# Fitting a minibinder to the heme-degrading monooxygenase IsdI

The surface covered by this binder combines β-strands, hydrophobic side chains and loops rich in charged residues. It belongs to the heme-degrading monooxygenase IsdI from Exiguobacterium, and the binder is an 82-residue protein with four helices.

Target sequence: MWIVMNKLDVEKGKVEAVKSRFETTKGIESMDGFIRMQVLTDTSDETKDQVVIMTTWRDAASFENWRDSGAYKHAHKKRDDGTSDVKPIVLGNTVSQYEVAIEHGASTNHV

Starting binder: GEEEKQRLEIMLLNAIFDLQDDIKDKDPEGYDKLQMIYQYFMIAGSFGDKKLYELMSILDNIKVESKYVEKAYRLAEKVLAV

Predicted structure:
């Protein structure tokens, strides 16, 4: 079982704006080997909020098949344009991936 | 390099977010298509060439006037060039 985590640093107070973009899924739920997606939040830090998009897959190949699915083409155009930024909502991200080595489930007595 | 690509991708993600806010309710089809690209990045951690080309096609069809259409398009080109 394979877990992908994209941890995003978000401007303080902007977690709800990010969460709202995940109220509906856009096709990942039908992919072969997809198990679940969980949107995790942490608002405990005084200066930044955090959102983690955690997806769970049957195996790494299932995630890679989703990531790389479809056709693509390369554009060869290059343009140099300076553009000033406005206040960013997402400040950065880090991707981590894990094999699930050990799992313990809840007892079947918990109904 | 890789740090420059990540910086450009974060700038692009924020431009997509701002574009979605500008076109909300005015172009619901464009909003939905942008949300698929947004969610892809949020799950995968990068756009990849295929999604960048899909984004550029979506941007060409946005009917609502927004300064973020051109910004997102140019950022997508910059990411592809890295």
């Amino acid at each position: 079982m394979w877990i992908v985590m994209n941890k995003l640093d978000v401007e303080k107070g902007k977690v709800e704006a990010v969460k709202s973009r995940f109220e509906t899924t856009k096709g990942i739920e039908s992919m072969d080997g997809f198990i679940r997606m969980q949107v995790l939040t942490d608002t405990s830090d005084e200066t930044k909020d955090q959102v983690v998009i955690m997806t769970t897959w049957r195996d790494a190949a299932s995630f890679e098949n989703w990531r790389d699915s479809g056709a693509y083409k390369h554009a060869h155009k290059k343009r140099d344009d300076g553009t000033s930024d406005v206040k960013p909502i997402v400040l950065g991200n880090t991707v981590s991936q894990y094999e699930v080595a050990i799992e313990h489930g809840a007892s079947t007595n918990h109904v | 390099g890789e740090e420059e690509k990540q910086r450009l991708e974060i700038m692009l993600l924020n431009a997509i977010f701002d574009l979605q806010d500008d076109i909300k309710d005015k172009d619901p089809e464009g909003y939905d298509k942008l949300q698929m690209i947004y969610q892809y990045f949020m799950i995968a951690g990068s756009f990849g060439d295929k999604k960048l080309y899909e984004l550029m096609s979506i941007l060409d069809n946005i009917k609502v006037e927004s300064k973020y259409v051109e910004k997102a398009y140019r950022l997508a080109e910059k990411v592809l060039a890295v």

All structures and binding effects here come from a model that predicts complexes and rates their interfaces, not from measurement. Each variant is built on the running best, initially the starting binder, and compared with it.

## Helix 2, its adjoining loop and the far end of helix 4

Q: What does Ala44 to Met do in the binder's helix 2?

A: Predicted binding is about the same. Alanine rests on the target's Trp66, whereas methionine reaches Phe63 and Arg67. The binder's neighboring Ile43 loses target Phe22 and Ile28, so the longer side chain may simply trade contacts.

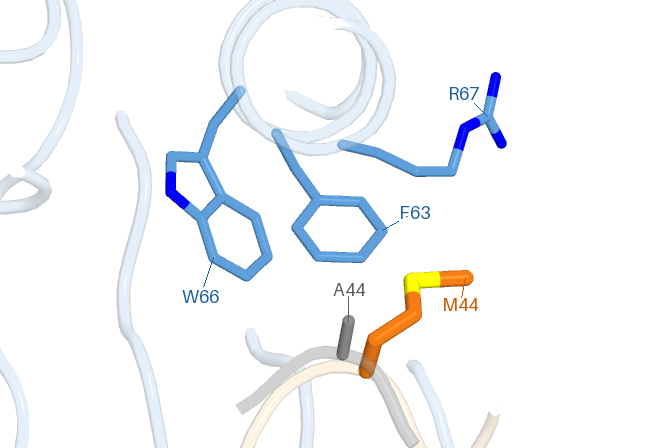
Ala44 to Met, with the old side chain in gray, the new in orange, and target Phe63, Trp66 and Arg67 in blue. The close-ups each come from a single predicted structure, whose polar contacts are dashed; the discussion ignores those that don't recur across predictions.

Q: How about Gln39 to Met with Ala44 to Tyr, both in helix 2?

A: The pair is level by the score. Gln39 hydrogen-bonds to the target backbone at Arg21 and Thr24; methionine gives that up, keeps Phe22 and adds Thr25 and Met37. Tyrosine spreads across target Phe63, Trp66 and Arg67.

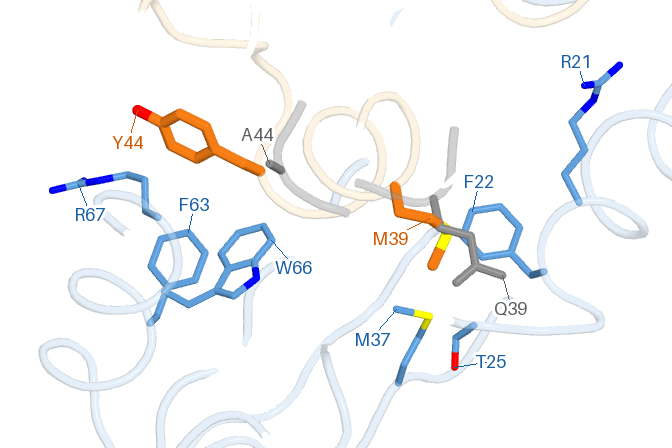
Gln39 to Met and Ala44 to Tyr, with target residues including Phe22, Met37 and Trp66.

Q: Does Lys78 to Met, late in helix 4, matter?

A: Predicted binding hardly moves. Neither side chain makes lasting contact with the target, which probably makes the charge dispensable.

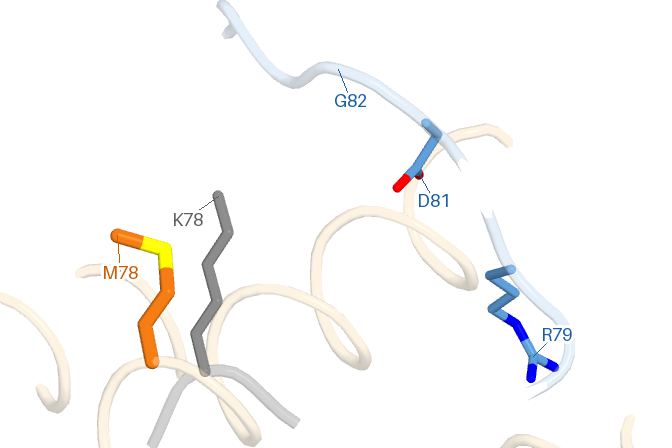
Lys78 to Met, with target Arg79, Asp81 and Gly82.

Q: What does Ala44 to Tyr do alone?

A: It roughly ties with the running best. The ring again adds target Phe63 and Arg67, but binder Ile43 loses target Phe22, and binder Gly45 loses its hydrogen bond to target Asn93. Gains and losses may cancel.

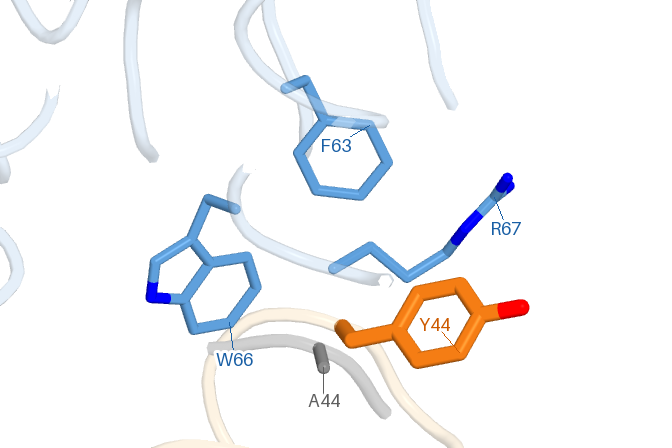
Ala44 to Tyr, with target Phe63, Trp66 and Arg67.

Q: And Gly45 to Ser, in the loop after helix 2?

A: This variant is predicted to bind more weakly. Serine touches target Val95, but the backbone hydrogen bond that glycine makes to Asn93 disappears. Glycine allows close approaches and unusual backbone angles, which this loop may need.

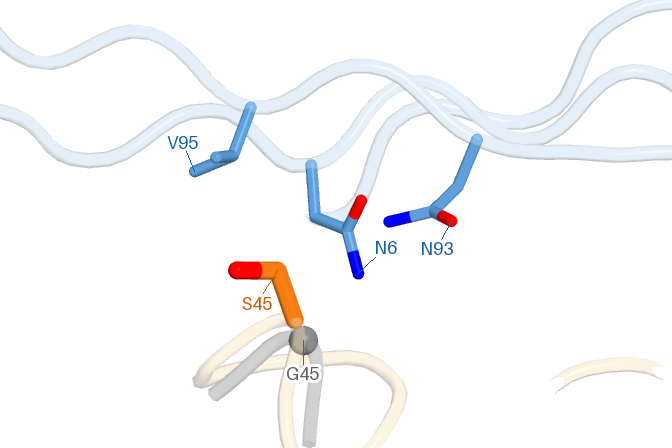
Gly45 to Ser, with target Asn6, Asn93 and Val95.

## The target's strands and surrounding loops

Q: What follows from Ile10 to Ser in helix 1?

A: The result is inferior by the score. Isoleucine lies along the target from Val90 to Asn93, while small, polar serine only grazes that stretch. Binder Gln6 also loses a hydrogen bond to target Asn93. Reduced hydrophobic coverage is a likely cause.

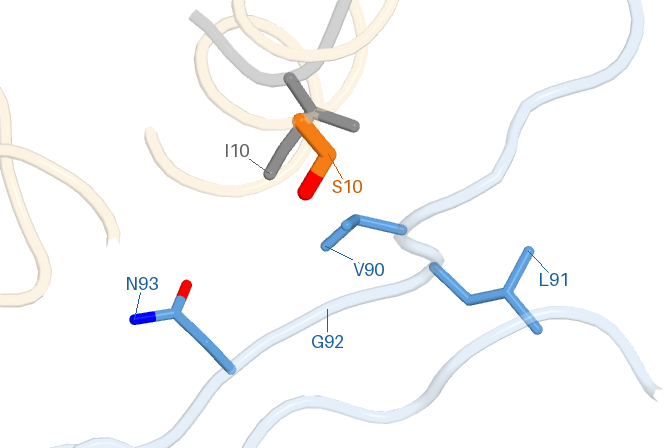
Ile10 to Ser, with target Val90, Leu91, Gly92 and Asn93.

Q: How does helix 4 respond to Arg74 to His plus Lys78 to Phe?

A: Predicted binding is essentially unchanged. Histidine sits against target Asp81 as arginine does, and phenylalanine, like the lysine it replaces, finds no stable partner.

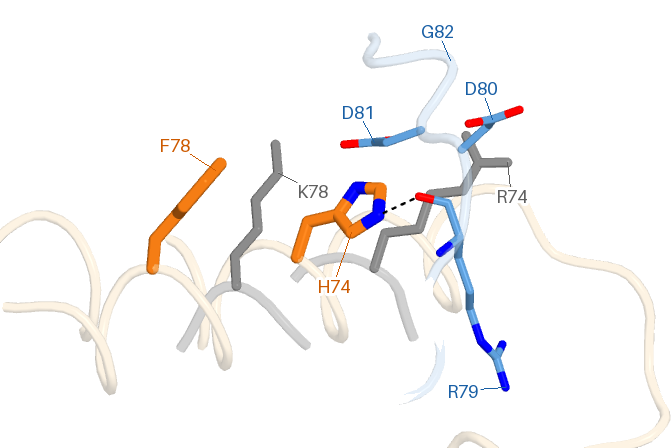
Arg74 to His and Lys78 to Phe, with target Arg79 through Gly82.

Q: What about Gln20 to Trp in helix 1 with Met42 to Ile in helix 2?

A: The pair is predicted to bind far worse. Tryptophan leans on target Arg21 where glutamine makes a hydrogen bond. Isoleucine keeps methionine's backbone bond to target Asn6 and its contacts with Leu8, Phe22 and Ile53. Branching near the backbone might fit poorly here, but the contacts do not explain so large a drop, and either mutation could be responsible.

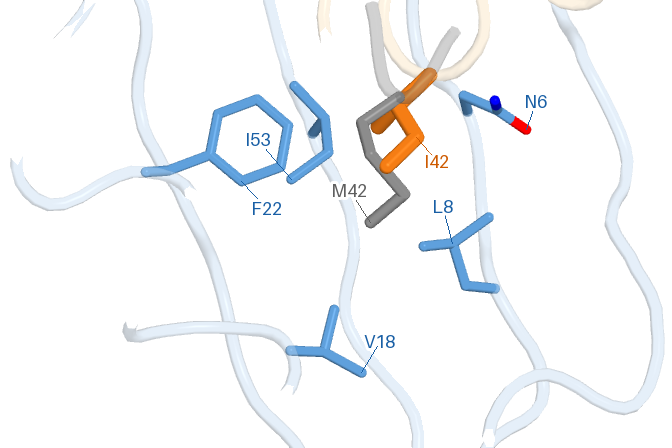
Met42 to Ile, with target Asn6, Leu8, Val18, Phe22 and Ile53.

Q: Does Lys50 to Arg in helix 3 change anything?

A: The two are comparable by the score. Lysine touches target Ala71; arginine instead meets Tyr72 and hydrogen-bonds to the backbone of Asp68. This loop seems to accommodate either long, positive side chain.

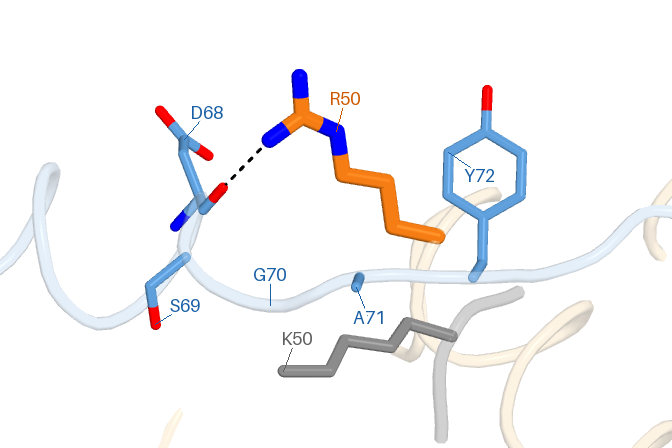
Lys50 to Arg, with target Asp68 through Tyr72.

Q: What happens with Ile10 to Val and Met42 to Phe, in helices 1 and 2?

A: Weaker binding is predicted. The shorter valine holds target Val90 through Gly92 but loses Asn93, while phenylalanine retains methionine's partners and adds Val18. Lost reach or crowding by the rigid ring could each account for the decline.

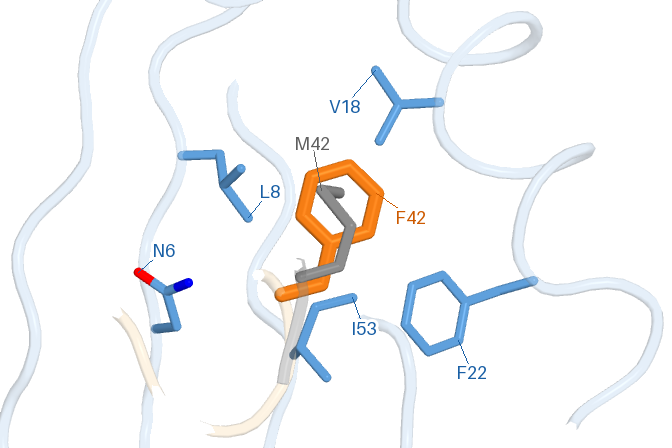
Met42 to Phe, with target Asn6, Leu8, Val18, Phe22 and Ile53.

Q: How do Phe41 to Tyr in helix 2 and Arg74 to Lys in helix 4 fare?

A: They leave predicted binding about where it is. Tyrosine gains a hydrogen bond to target Asn93 as binder Gly45 loses its own, possibly an even exchange. Lysine gives up arginine's contact with target Asp81 and just brushes Asp80.

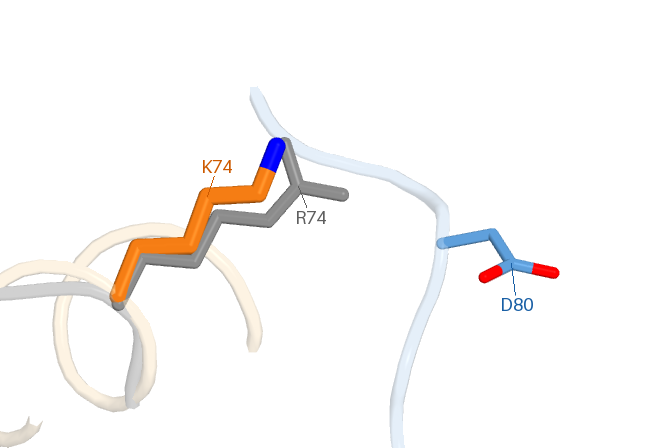
Arg74 to Lys near target Asp80, with the old binder laid onto the new pose.

Q: What if Met42 to Ile comes with Gln20 to Tyr?

A: This variant is far inferior by the score. It cannot be placed reliably on the target, so the fate of the contacts with target Arg21, Asn6 and the hydrophobic pocket is unknown. Both Ile42 variants fare badly, but both also carry an aromatic residue at binder position 20, leaving the cause unresolved.

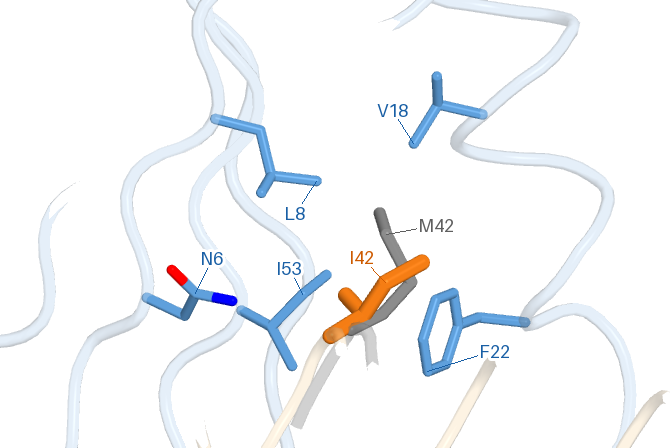
Met42 to Ile, shown with target residues including Leu8, Phe22 and Ile53.

Q: And Met36 to Gln in helix 2, with Gly45 to Ile in the following loop?

A: Binding is predicted to be far weaker. In the running best, methionine lies against target Lys26 and glycine bonds to target Asn93; the variant has no trustworthy bound arrangement to compare. A loop with little room for side chains would fit both this and the serine result, though Gln36 may contribute.

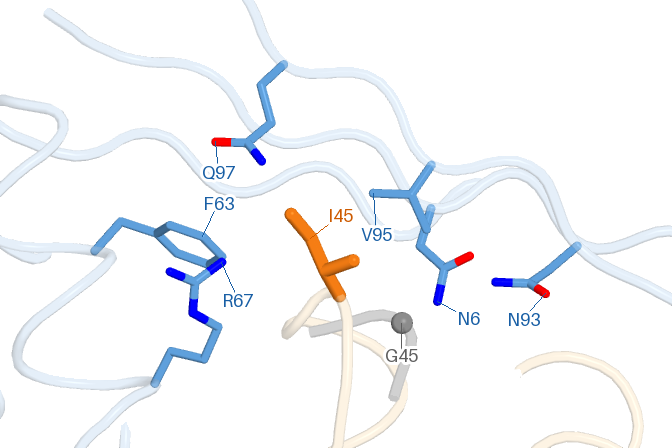
Gly45 to Ile, with target residues including Asn6, Asn93 and Val95.

## Around the target's Arg21 and Val90

Q: What is the effect of Tyr31 to Glu in helix 2?

A: There is little difference by the score. Neither residue engages the target consistently, so the new charge probably goes unfelt. The starting binder is still the running best.

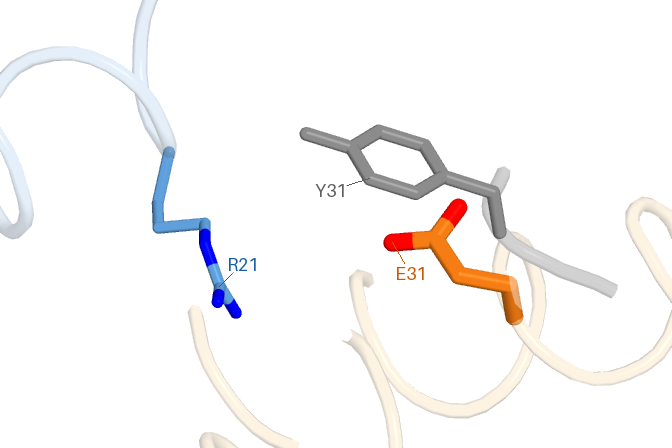
Tyr31 to Glu, with target Arg21.

Q: What does Leu13 to Val do in helix 1?

A: It is predicted to bind more tightly and becomes the running best. Both side chains contact target Val90, but other contacts shift. Binder Met42 exchanges target Ile53 for Val90, binder Gln39 gains a hydrogen bond to the backbone of target Lys26, and binder Phe41 leaves target Asn93. The shorter valine may let the helices settle more comfortably.

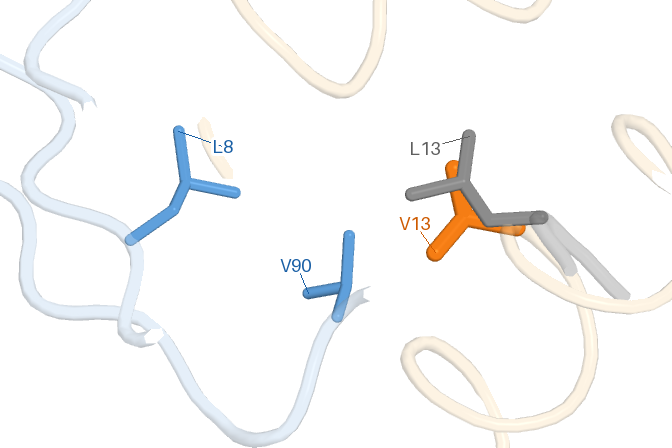
Leu13 to Val, with target Leu8 and Val90.

Q: With Val13 in place, how about Gln35 to Leu in helix 2 and Gly48 to Thr in the next loop?

A: The pair is superior by the score, and both are carried forward. Leucine loses glutamine's hydrogen bond to the backbone of target Arg21 but stays against Arg21 and Lys26, whose long carbon stems can suit a nonpolar neighbor. Threonine skims target Arg67 and Asp68, where glycine has no regular contact. Neither mutation can be credited alone.

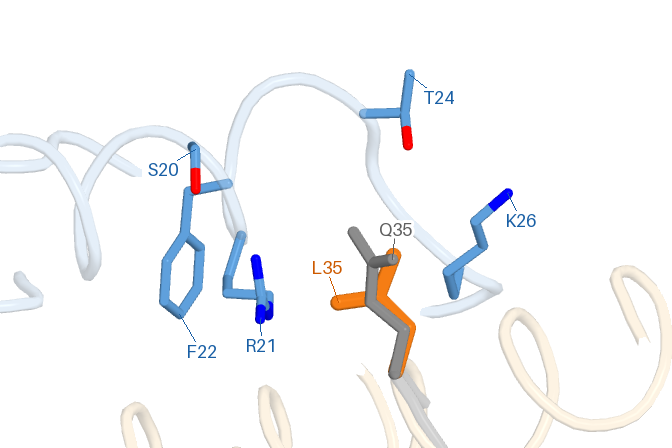
Gln35 to Leu, with target residues including Arg21, Phe22 and Lys26.

Q: Does Gln20 to Met in helix 1 make a difference?

A: Predicted binding holds steady, and glutamine stays. Methionine replaces the hydrogen bond to target Arg21 with a glancing touch. That bond appears dispensable here, although this says little about tolerance for an aromatic ring.

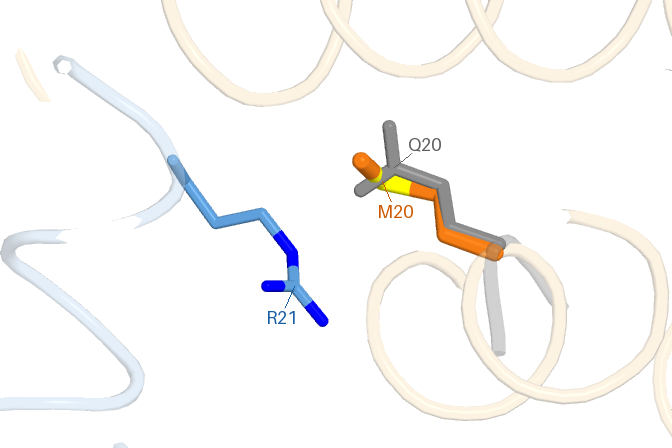
Gln20 to Met, with target Arg21.

## The target's acidic loop and the strand beyond it

Q: What comes of Lys71 to Thr in helix 4?

A: The variant is predicted to bind better and takes over as the running best. Lysine rests on target Thr83, while threonine hydrogen-bonds to the backbone of Ser84. Binder Asp18 also gains a bond to the backbone of target Lys87, though binder Lys50 loses some packing. A short polar side chain may let the target loop lie closer.

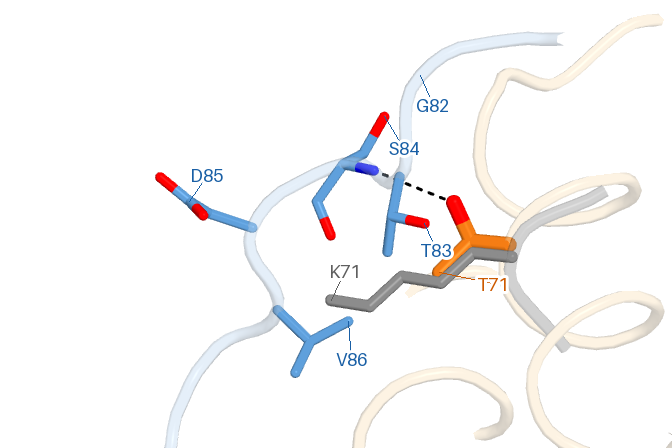
Lys71 to Thr, with target Gly82 through Val86.

Q: What about Gln6 to Lys in helix 1 with Glu70 to Asn in helix 4?

A: Tighter binding is predicted, and both mutations are kept. Lysine loses glutamine's bond to the backbone of target Asn93, but still hydrogen-bonds to that residue and now lies against it. Glutamate forms a salt bridge with target Arg79 yet sits near negative Asp81; neutral asparagine only lightly meets Asp80 and Gly82. Relief of repulsion may outweigh the lost bridge, but Lys6 could equally explain the gain.

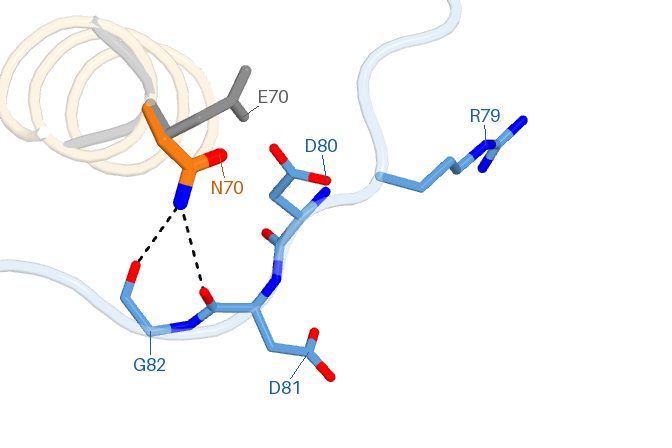
Glu70 to Asn, with target Arg79, Asp80, Asp81 and Gly82.

## The whole interface

The best design overall carries Gln6 to Lys, Leu13 to Val, Gln35 to Leu, Gly48 to Thr, Glu70 to Asn and Lys71 to Thr. It is predicted to bind far better than the start, with a confidently modelled interface.

Final binder: GEEEKKRLEIMLVNAIFDLQDDIKDKDPEGYDKLLMIYQYFMIAGSFTDKKLYELMSILDNIKVESKYVNTAYRLAEKVLAV

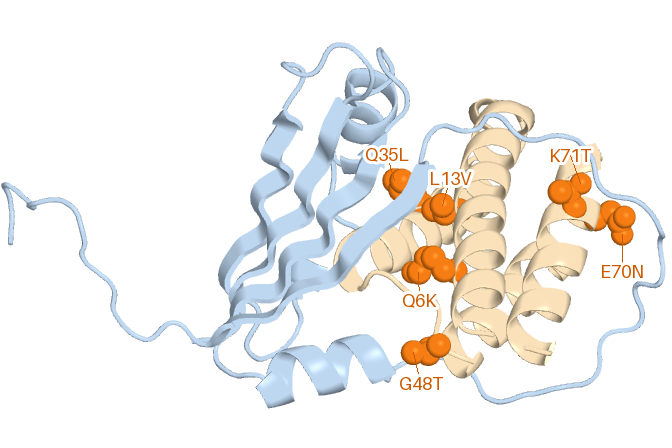
The final complex, with the target in pale blue, the binder in pale orange and side chains that differ from the start as orange spheres.

The predictions favor a hydrophobic center on helix 2, with Met42 against target Leu8, Phe22 and Val90, and Ile43 among target Phe22, Ile28, Ile53 and Trp66. Backbone hydrogen bonds link binder Phe41 and Met42 to target Asn6, and binder Gly45 to target Asn93. On helix 1, the preferred cover for target Val90 is isoleucine at position 10 and the smaller valine at 13.

At the rim, they favor a short hydrogen-bonding residue at binder position 71, nonpolar Leu35 together with Thr48, and Lys6 together with neutral Asn70. Extra bulk at 44 and the mutations tried at 31, 50, 74 and 78 bring no predicted gain. The modelled results argue against replacing Gly45, putting a small polar residue at 10, or combining Ile42 with an aromatic at 20 or Phe42 with Val10.